The surface this nanobody covers is a mostly helical patch with neighbouring loops, where isoleucines and leucines lie among a few charged side chains. It belongs to a response regulator receiver domain-containing protein from Flavobacteriaceae, and the sequence may represent just one domain.

Target: MNIEVVIIDDDKILRKILTRIIQICDIAEKPLQFENGADALDFFVKENDKFKRRIIFLDINMPKMDGWEFIEKMDKHQLLHNQELFLLTSSIDKLDHVRAEQNPLIKEILIKPLTIDKLKSLSFLVH

Starting nanobody: DVQLVESGGGLVQPGGSLRLSCAASESILADYDMAWYRQGPGEQRELVAVIFADGVTYYADSVKGRFTISRDNAKNMVYLLMSNLRPEDTAVYYCNRIDGKPWGQGTQVTVSS

Backbone model:
Amino acid sequence: MNIEVVIIDDDKILRKILTRIIQICDIAEKPLQFENGADALDFFVKENDKFKRRIIFLDINMPKMDGWEFIEKMDKHQLLHNQELFLLTSSIDKLDHVRAEQNPLIKEILIKPLTIDKLKSLSFLVH
Amino acid sequence: DVQLVESGGGLVQPGGSLRLSCAASESILADYDMAWYRQGPGEQRELVAVIFADGVTYYADSVKGRFTISRDNAKNMVYLLMSNLRPEDTAVYYCNRIDGKPWGQGTQVTVSS
């Protein structure tokens, strides 16, 4: 299985953990990685490929542009249509979970760091 | 081919310390990223600490500053030194490679009274 994966999270070590898990689950070899929403947005806007399907793991709390602002701007550019978007959070904050559940662009909100078991439970959702 | 055996758990008072040990098969330690996980009653298993092959460490926010992960490559051992233990640290603790090999039996840590 060779699906393009994008990781947007300012924590280098969490990106390293998630990258390893994605490789172990045979989802992707080299996820694209961004340290903030602004850099990721710039990449997607310049690429402007509304038909390429990707899995996006998106941290909520990031410097420069947080995950909520990233979603809003991507939606304004119509770049989320074919994406499988998963939010990452370090907390069980009810407001973030409710907000994510009410947004149809978001497949699921997940507690960081992910486990292999949790990532495997998501695999059928991306097919 | 990778066998992982956890030990060192027990009953401890709040504020106490324990050192958990993970004995790994001889083929593993220097090349692998190793981790400690824990699972409390009725909870999902959560990542507690990681020690990468290059020596970099990670700690979950709930244990940062209190727990220390380390390894001894010559003995094929991974350790978790737990200090200032709290009742919420009560769980079964598991050692594993990040790559998700089968889980061992774990070792019970109970922080009470």

All structures here are predictions, and every verdict on binding is computed from their interfaces rather than measured. Numbering runs sequentially along each chain, without an antibody scheme, and mutations are always in the binder. The model cannot confidently place the starting design on the target.

## Step 1: G100P

G100P in CDR3 leaves predicted binding about the same. Proline restricts the backbone far more than glycine, but neither version docks reliably, so the starting design stays.

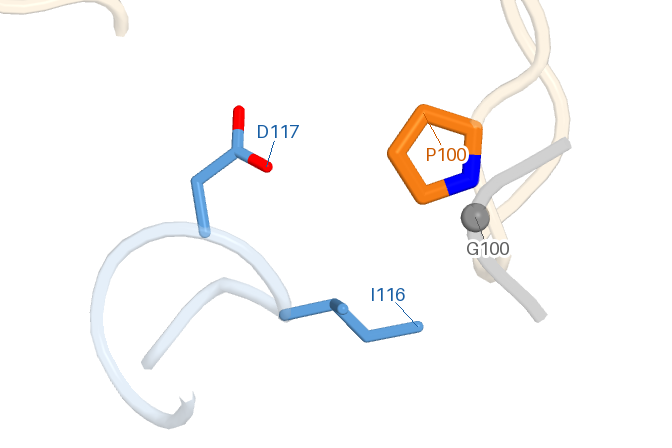
G100P near target Ile116 and Asp117, with the old residue gray, the new one orange and the target's residues blue. Dashes in these pictures mark polar contacts in a single prediction; the description keeps to bonds found in a majority of the models.

## Step 2: I98L

With I98L, the nanobody is predicted to bind more tightly. It now has a defined pose, in which Leu98 of CDR3 grazes target Ile17, Arg20 and Ile116. Leucine branches farther from the backbone than isoleucine, which may fit this largely hydrophobic spot better. This becomes the best design so far.

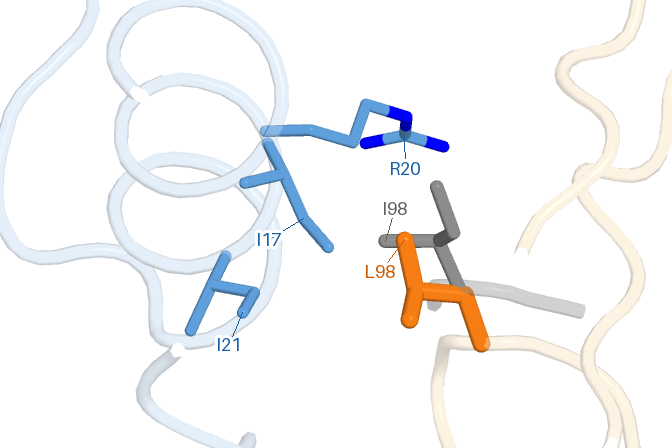
I98L with target Ile17, Arg20 and Ile21.

## Step 3: D33Q+T57L+D99G

D33Q+T57L+D99G makes predicted binding much weaker, and the pose becomes uncertain. Beforehand, Asp33 of CDR1 forms a salt bridge with target Arg20, Thr57 of CDR2 brushes target Ile13, and Asp99 of CDR3 rests against target Ile24. Neutral glutamine cannot keep that charge pair, a plausible cause, though the three effects cannot be separated.

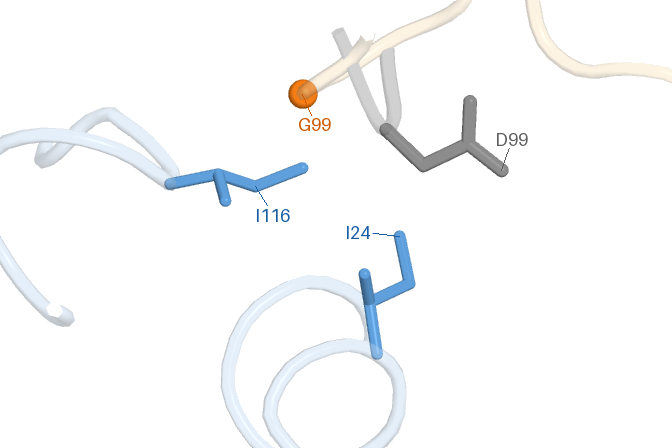
D99G overlaid on the earlier pose, with target Ile24 and Ile116.

## Step 4: Y58D+D99E+K101Y

The Y58D+D99E+K101Y variant is less likely to bind, by the model, and has no reliable placement. Tyr58 of CDR2 covers target Ile13, Leu14, Ile17 and Pro113, a nonpolar cluster that probably suits a short, charged aspartate poorly. Lengthening binder Asp99 could also disturb its fit against target Ile24, while binder Lys101 has no consistent contact to lose.

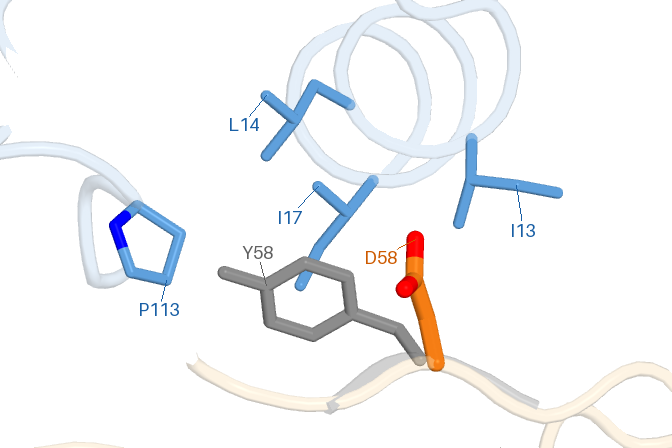
Y58D overlaid on the earlier pose, with target Ile13, Leu14, Ile17 and Pro113.

## Step 5: A30K+V56D+G100P

Predicted binding is stronger with A30K+V56D+G100P. In CDR2, Val56 only skims target Ile13 and Lys16, whereas Asp56 sits against the isoleucine and forms a salt bridge with the lysine. Binder Pro100 gains a contact with target Ile116, and binder Leu98 settles against target Arg20. Position 30 in CDR1 has no steady contact either way.

The new charge pair is an attractive explanation, but this step does not isolate it. All three mutations join I98L in the best design so far.

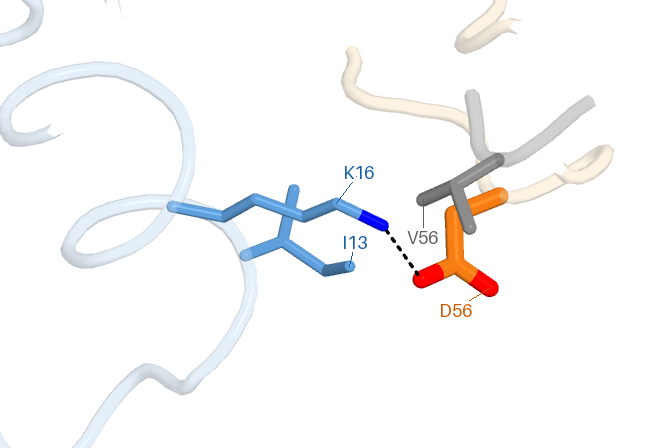
V56D with target Ile13 and Lys16.

## Step 6: T57Q+Y58R+K101Y

T57Q+Y58R+K101Y is predicted to bind much more weakly, with no dependable pose. Of the replaced binder residues, Tyr58 does most of the packing, Thr57 only brushes target Ile13, and Lys101 has no regular partner. The old contacts alone cannot tell us which mutation, or which combination, is responsible.

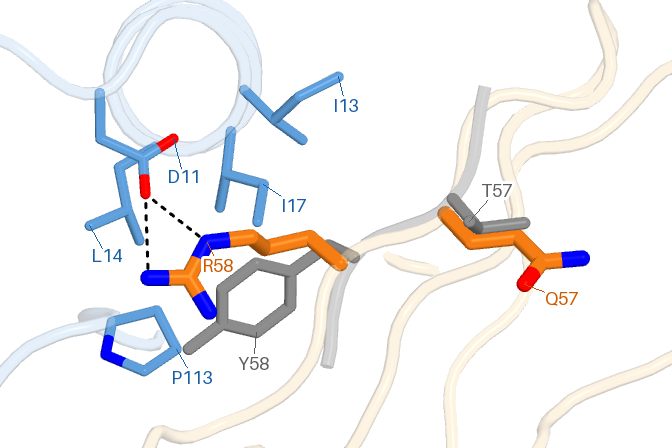
Y58R and T57Q with target Asp11, Ile13, Leu14, Ile17 and Pro113.

## Step 7: F52Q+T57Y+Y58L

By the model, F52Q+T57Y+Y58L is far less likely to bind, and its docking is uncertain. CDR2 loses the ring of Phe52, which lies against target Lys16 and Ile17, and the ring of Tyr58 over the nonpolar cluster. Polar glutamine and smaller leucine may cover these surfaces less well, and a tyrosine at the peripheral position 57 evidently does not compensate.

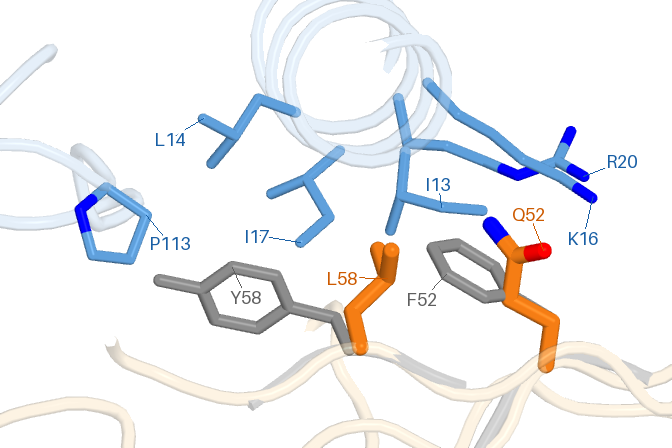
Y58L and F52Q overlaid on the earlier pose, with target Ile13, Leu14, Lys16, Ile17, Arg20 and Pro113.

## Step 8: D33S+F52D+Y58I

D33S+F52D+Y58I sharply weakens predicted binding and leaves no convincing pose. It removes the salt bridge to target Arg20 along with the same two aromatic rings. Binder Asp52 might in principle pair with target Lys16, but it would also put a charge against target Ile17. Any of these changes could contribute.

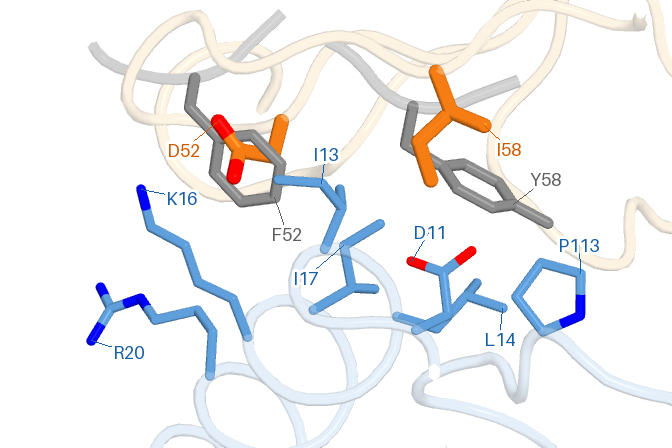
Y58I and F52D with target residues including Ile13, Lys16, Ile17 and Arg20.

## Step 9: Y58D

Y58D alone is predicted to bind much more weakly, and this one mutation is enough to lose the pose. Aspartate is probably too short and polar to replace tyrosine across target Ile13, Leu14, Ile17 and Pro113. It may also be repelled by nearby target Asp11. The design from step 5 remains the best so far.

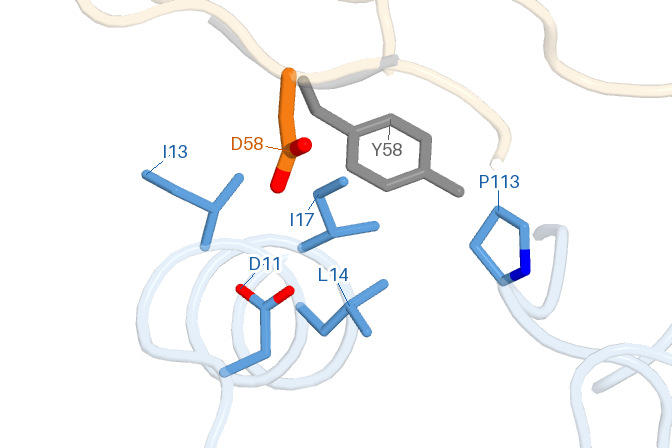
Y58D overlaid on the earlier pose, with target Asp11, Ile13, Leu14, Ile17 and Pro113.

## Step 10: T57Q+Y58R+Y59N

T57Q+Y58R+Y59N is predicted to bind much more tightly. Binder Arg58 gives up tyrosine's contact with target Pro113, keeps those with target Ile13, Leu14 and Ile17, and adds a salt bridge to target Asp11. Its hydrocarbon stem and charged tip seem well matched to a greasy patch with an acidic edge. Binder Gln57 still only brushes target Ile13, and position 59 in CDR2 has no steady contact before or after.

Elsewhere, binder Tyr37, Val50 and Phe52 gain contacts with target Thr115, Ile17 and Arg20 respectively, while binder Pro100 leaves target Ile116.

Step 6 also contains T57Q+Y58R, paired with K101Y instead of Y59N, and goes the opposite way. Context therefore matters, and direct contacts at positions 59 and 101 do not explain why. All three mutations are carried forward in the best design so far.

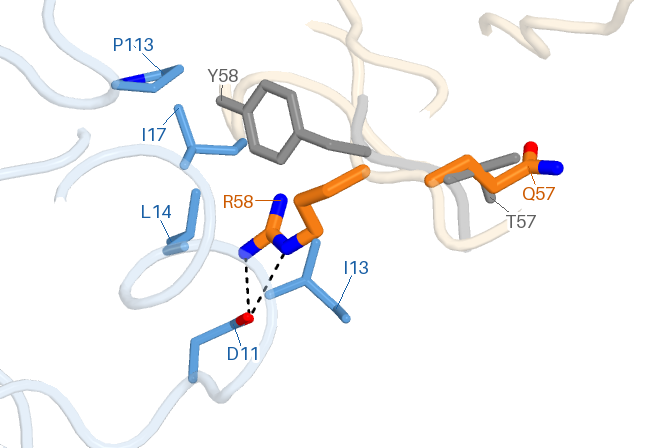
Y58R and T57Q with target Asp11, Ile13, Leu14, Ile17 and Pro113.

## Step 11: L98M

Predicted binding is much weaker with L98M. Binder Leu98 lies against target Arg20 and Ile21, whereas methionine keeps the arginine and trades Ile21 for target Ile17. Binder Phe52 also loses target Arg20, although binder Pro100 regains target Ile116. Since isoleucine and methionine both fare worse than leucine, shape appears to matter here beyond hydrophobicity.

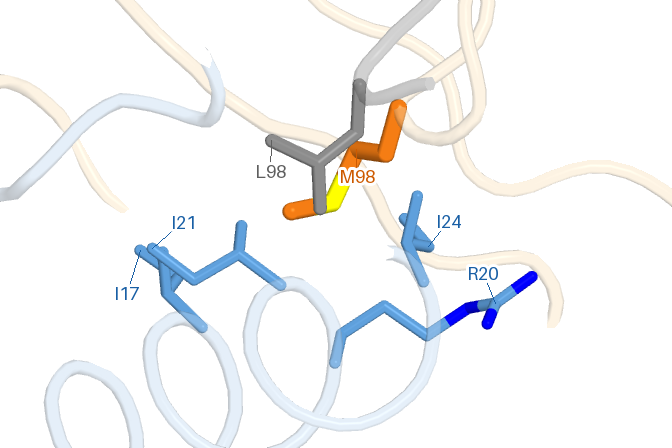
L98M with target Ile17, Arg20, Ile21 and Ile24.

## Step 12: D54H+L98R+D99N

D54H+L98R+D99N makes binding far less likely, by the model, which no longer settles on a pose. Asp54 of CDR2 forms a salt bridge with target Lys16 that histidine cannot reproduce. Arginine at binder position 98 would bring a positive charge beside target Arg20, and D99N alters the residue resting on target Ile24. A poorer charge match is a reasonable guess.

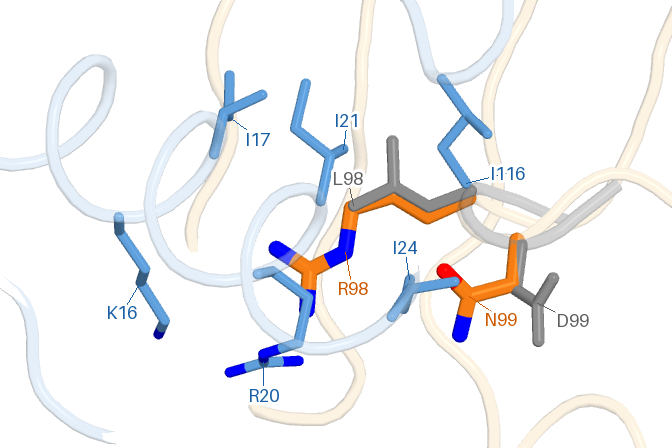
L98R and D99N overlaid on the earlier pose, with target residues including Arg20, Ile21 and Ile24.

## Step 13: D33S+D56P+R58A

With D33S+D56P+R58A, the nanobody is predicted to bind much more weakly and cannot be placed reliably. The replaced side chains form salt bridges to target Arg20, Lys16 and Asp11 respectively, and none of the new ones is charged. Alanine also offers little cover for the nonpolar cluster, and proline may distort CDR2.

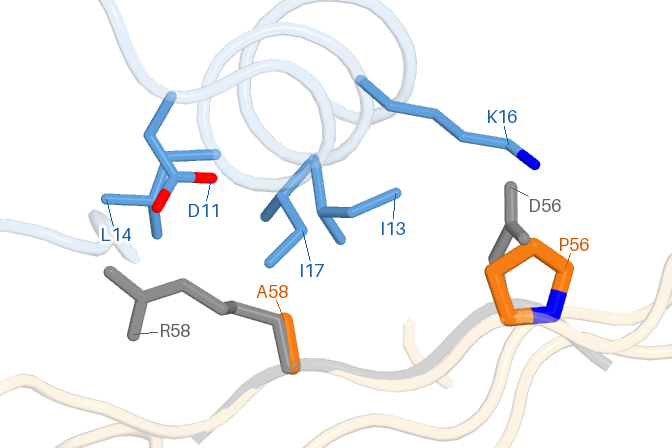
R58A and D56P overlaid on the earlier pose, with target Asp11, Ile13, Leu14, Lys16 and Ile17.

## Step 14: D33A+V50Y+D56S

D33A+V50Y+D56S gives much weaker predicted binding and an unresolved pose. It removes acidic partners of target Arg20 and Lys16. It also puts a bulky tyrosine where Val50 of CDR2 fits against target Ile17, so crowding may add to the loss of charge pairing.

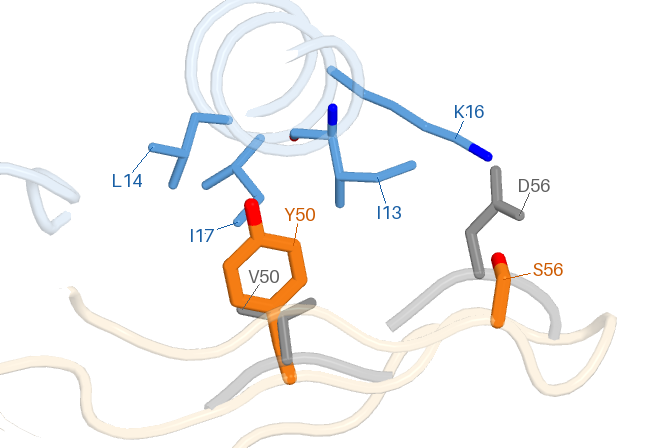
V50Y and D56S overlaid on the earlier pose, with target Ile13, Leu14, Lys16 and Ile17.

## Step 15: D33W+V50T+F52D

The model finds D33W+V50T+F52D far less likely to bind, with no trustworthy docking. Tryptophan cannot form the salt bridge to target Arg20. Binder Val50 and Phe52 both cover target Ile17, and their more polar replacements probably suit it poorly, though no mutation is tested separately.

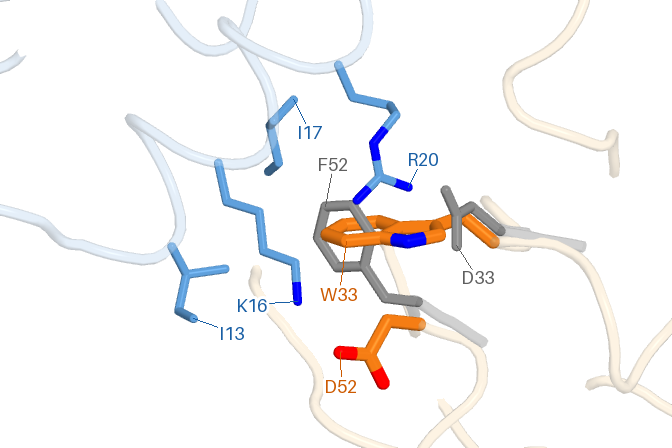
D33W and F52D overlaid on the earlier pose, with target Ile13, Lys16, Ile17 and Arg20.

## Step 16: D56A

D56A weakens predicted binding. The pose survives, but alanine only grazes target Ile13 and Lys16, where aspartate supplies packing and a salt bridge. Binder Pro100 regains target Ile116 without making up the difference. This single mutation supports a contribution from binder Asp56 itself.

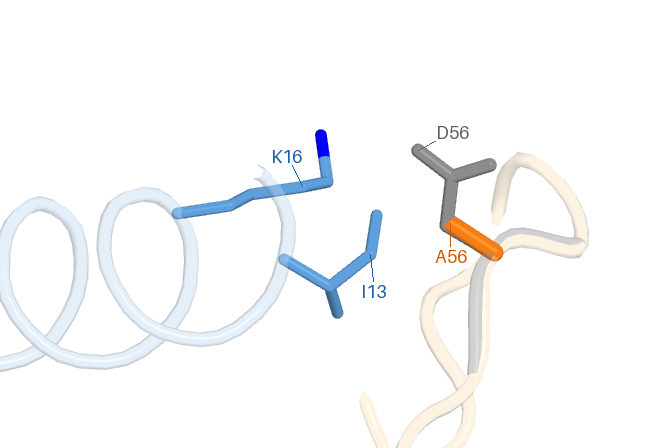
D56A with target Ile13 and Lys16.

## Step 17: D56G

The D56G variant is predicted to bind much more weakly, and its placement becomes uncertain. Glycine has no side chain to offer target Ile13 or Lys16. Its extra backbone freedom may also loosen CDR2, which could explain why it fares worse than alanine.

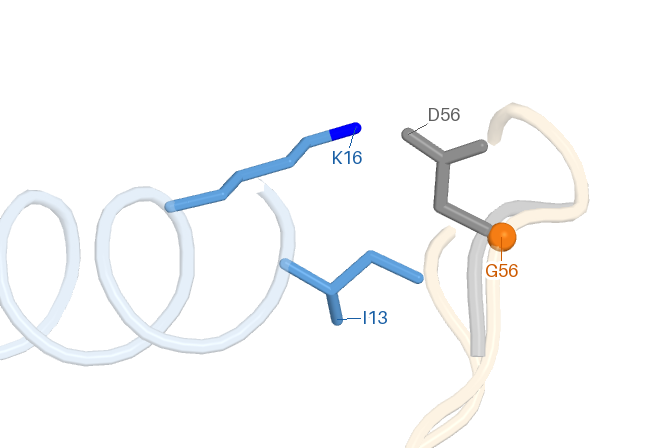
D56G with target Ile13 and Lys16.

## What the predictions favor

The best design overall comes from step 10. It carries A30K+V56D+T57Q+Y58R+Y59N+I98L+G100P, has a confidently modelled interface, and is predicted to bind much more tightly than the start.

Final nanobody: DVQLVESGGGLVQPGGSLRLSCAASESILKDYDMAWYRQGPGEQRELVAVIFADGDQRNADSVKGRFTISRDNAKNMVYLLMSNLRPEDTAVYYCNRLDPKPWGQGTQVTVSS

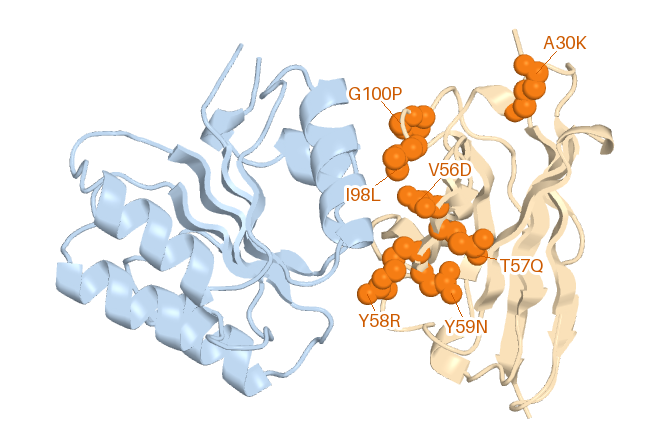
The whole final complex, with the target pale blue, the binder pale orange and side chains that differ from the start as orange spheres.

The predictions favor a fitted hydrophobic centre surrounded by complementary charges. In the centre, the binder's small Val50 and aromatic Phe52 cover target Ile17, and leucine is the preferred residue tried at position 98, against target Arg20 and Ile21. Around them, binder Asp33 pairs with target Arg20, and binder Asp54 and Asp56 with target Lys16. Position 58 favors a side chain large enough to cover target Ile13, Leu14 and Ile17. Arginine also reaches target Asp11, but its predicted advantage appears only alongside T57Q and Y59N.

Binder Asp99 adds packing against target Ile24. The framework takes part too, with Tyr37 on target Thr115, Leu47 and Ala60 on target Pro113, and Asp61 hydrogen-bonded to target Ser90, though no step tests these framework residues.

Single mutations argue against aspartate at binder position 58, alanine or glycine at 56, and methionine or isoleucine at 98. With less certainty, because the evidence comes from combined mutations, the predictions also disfavor removing the acids at 33 and 54, replacing the ring at 52 with a polar group, or making position 50 bulky or polar.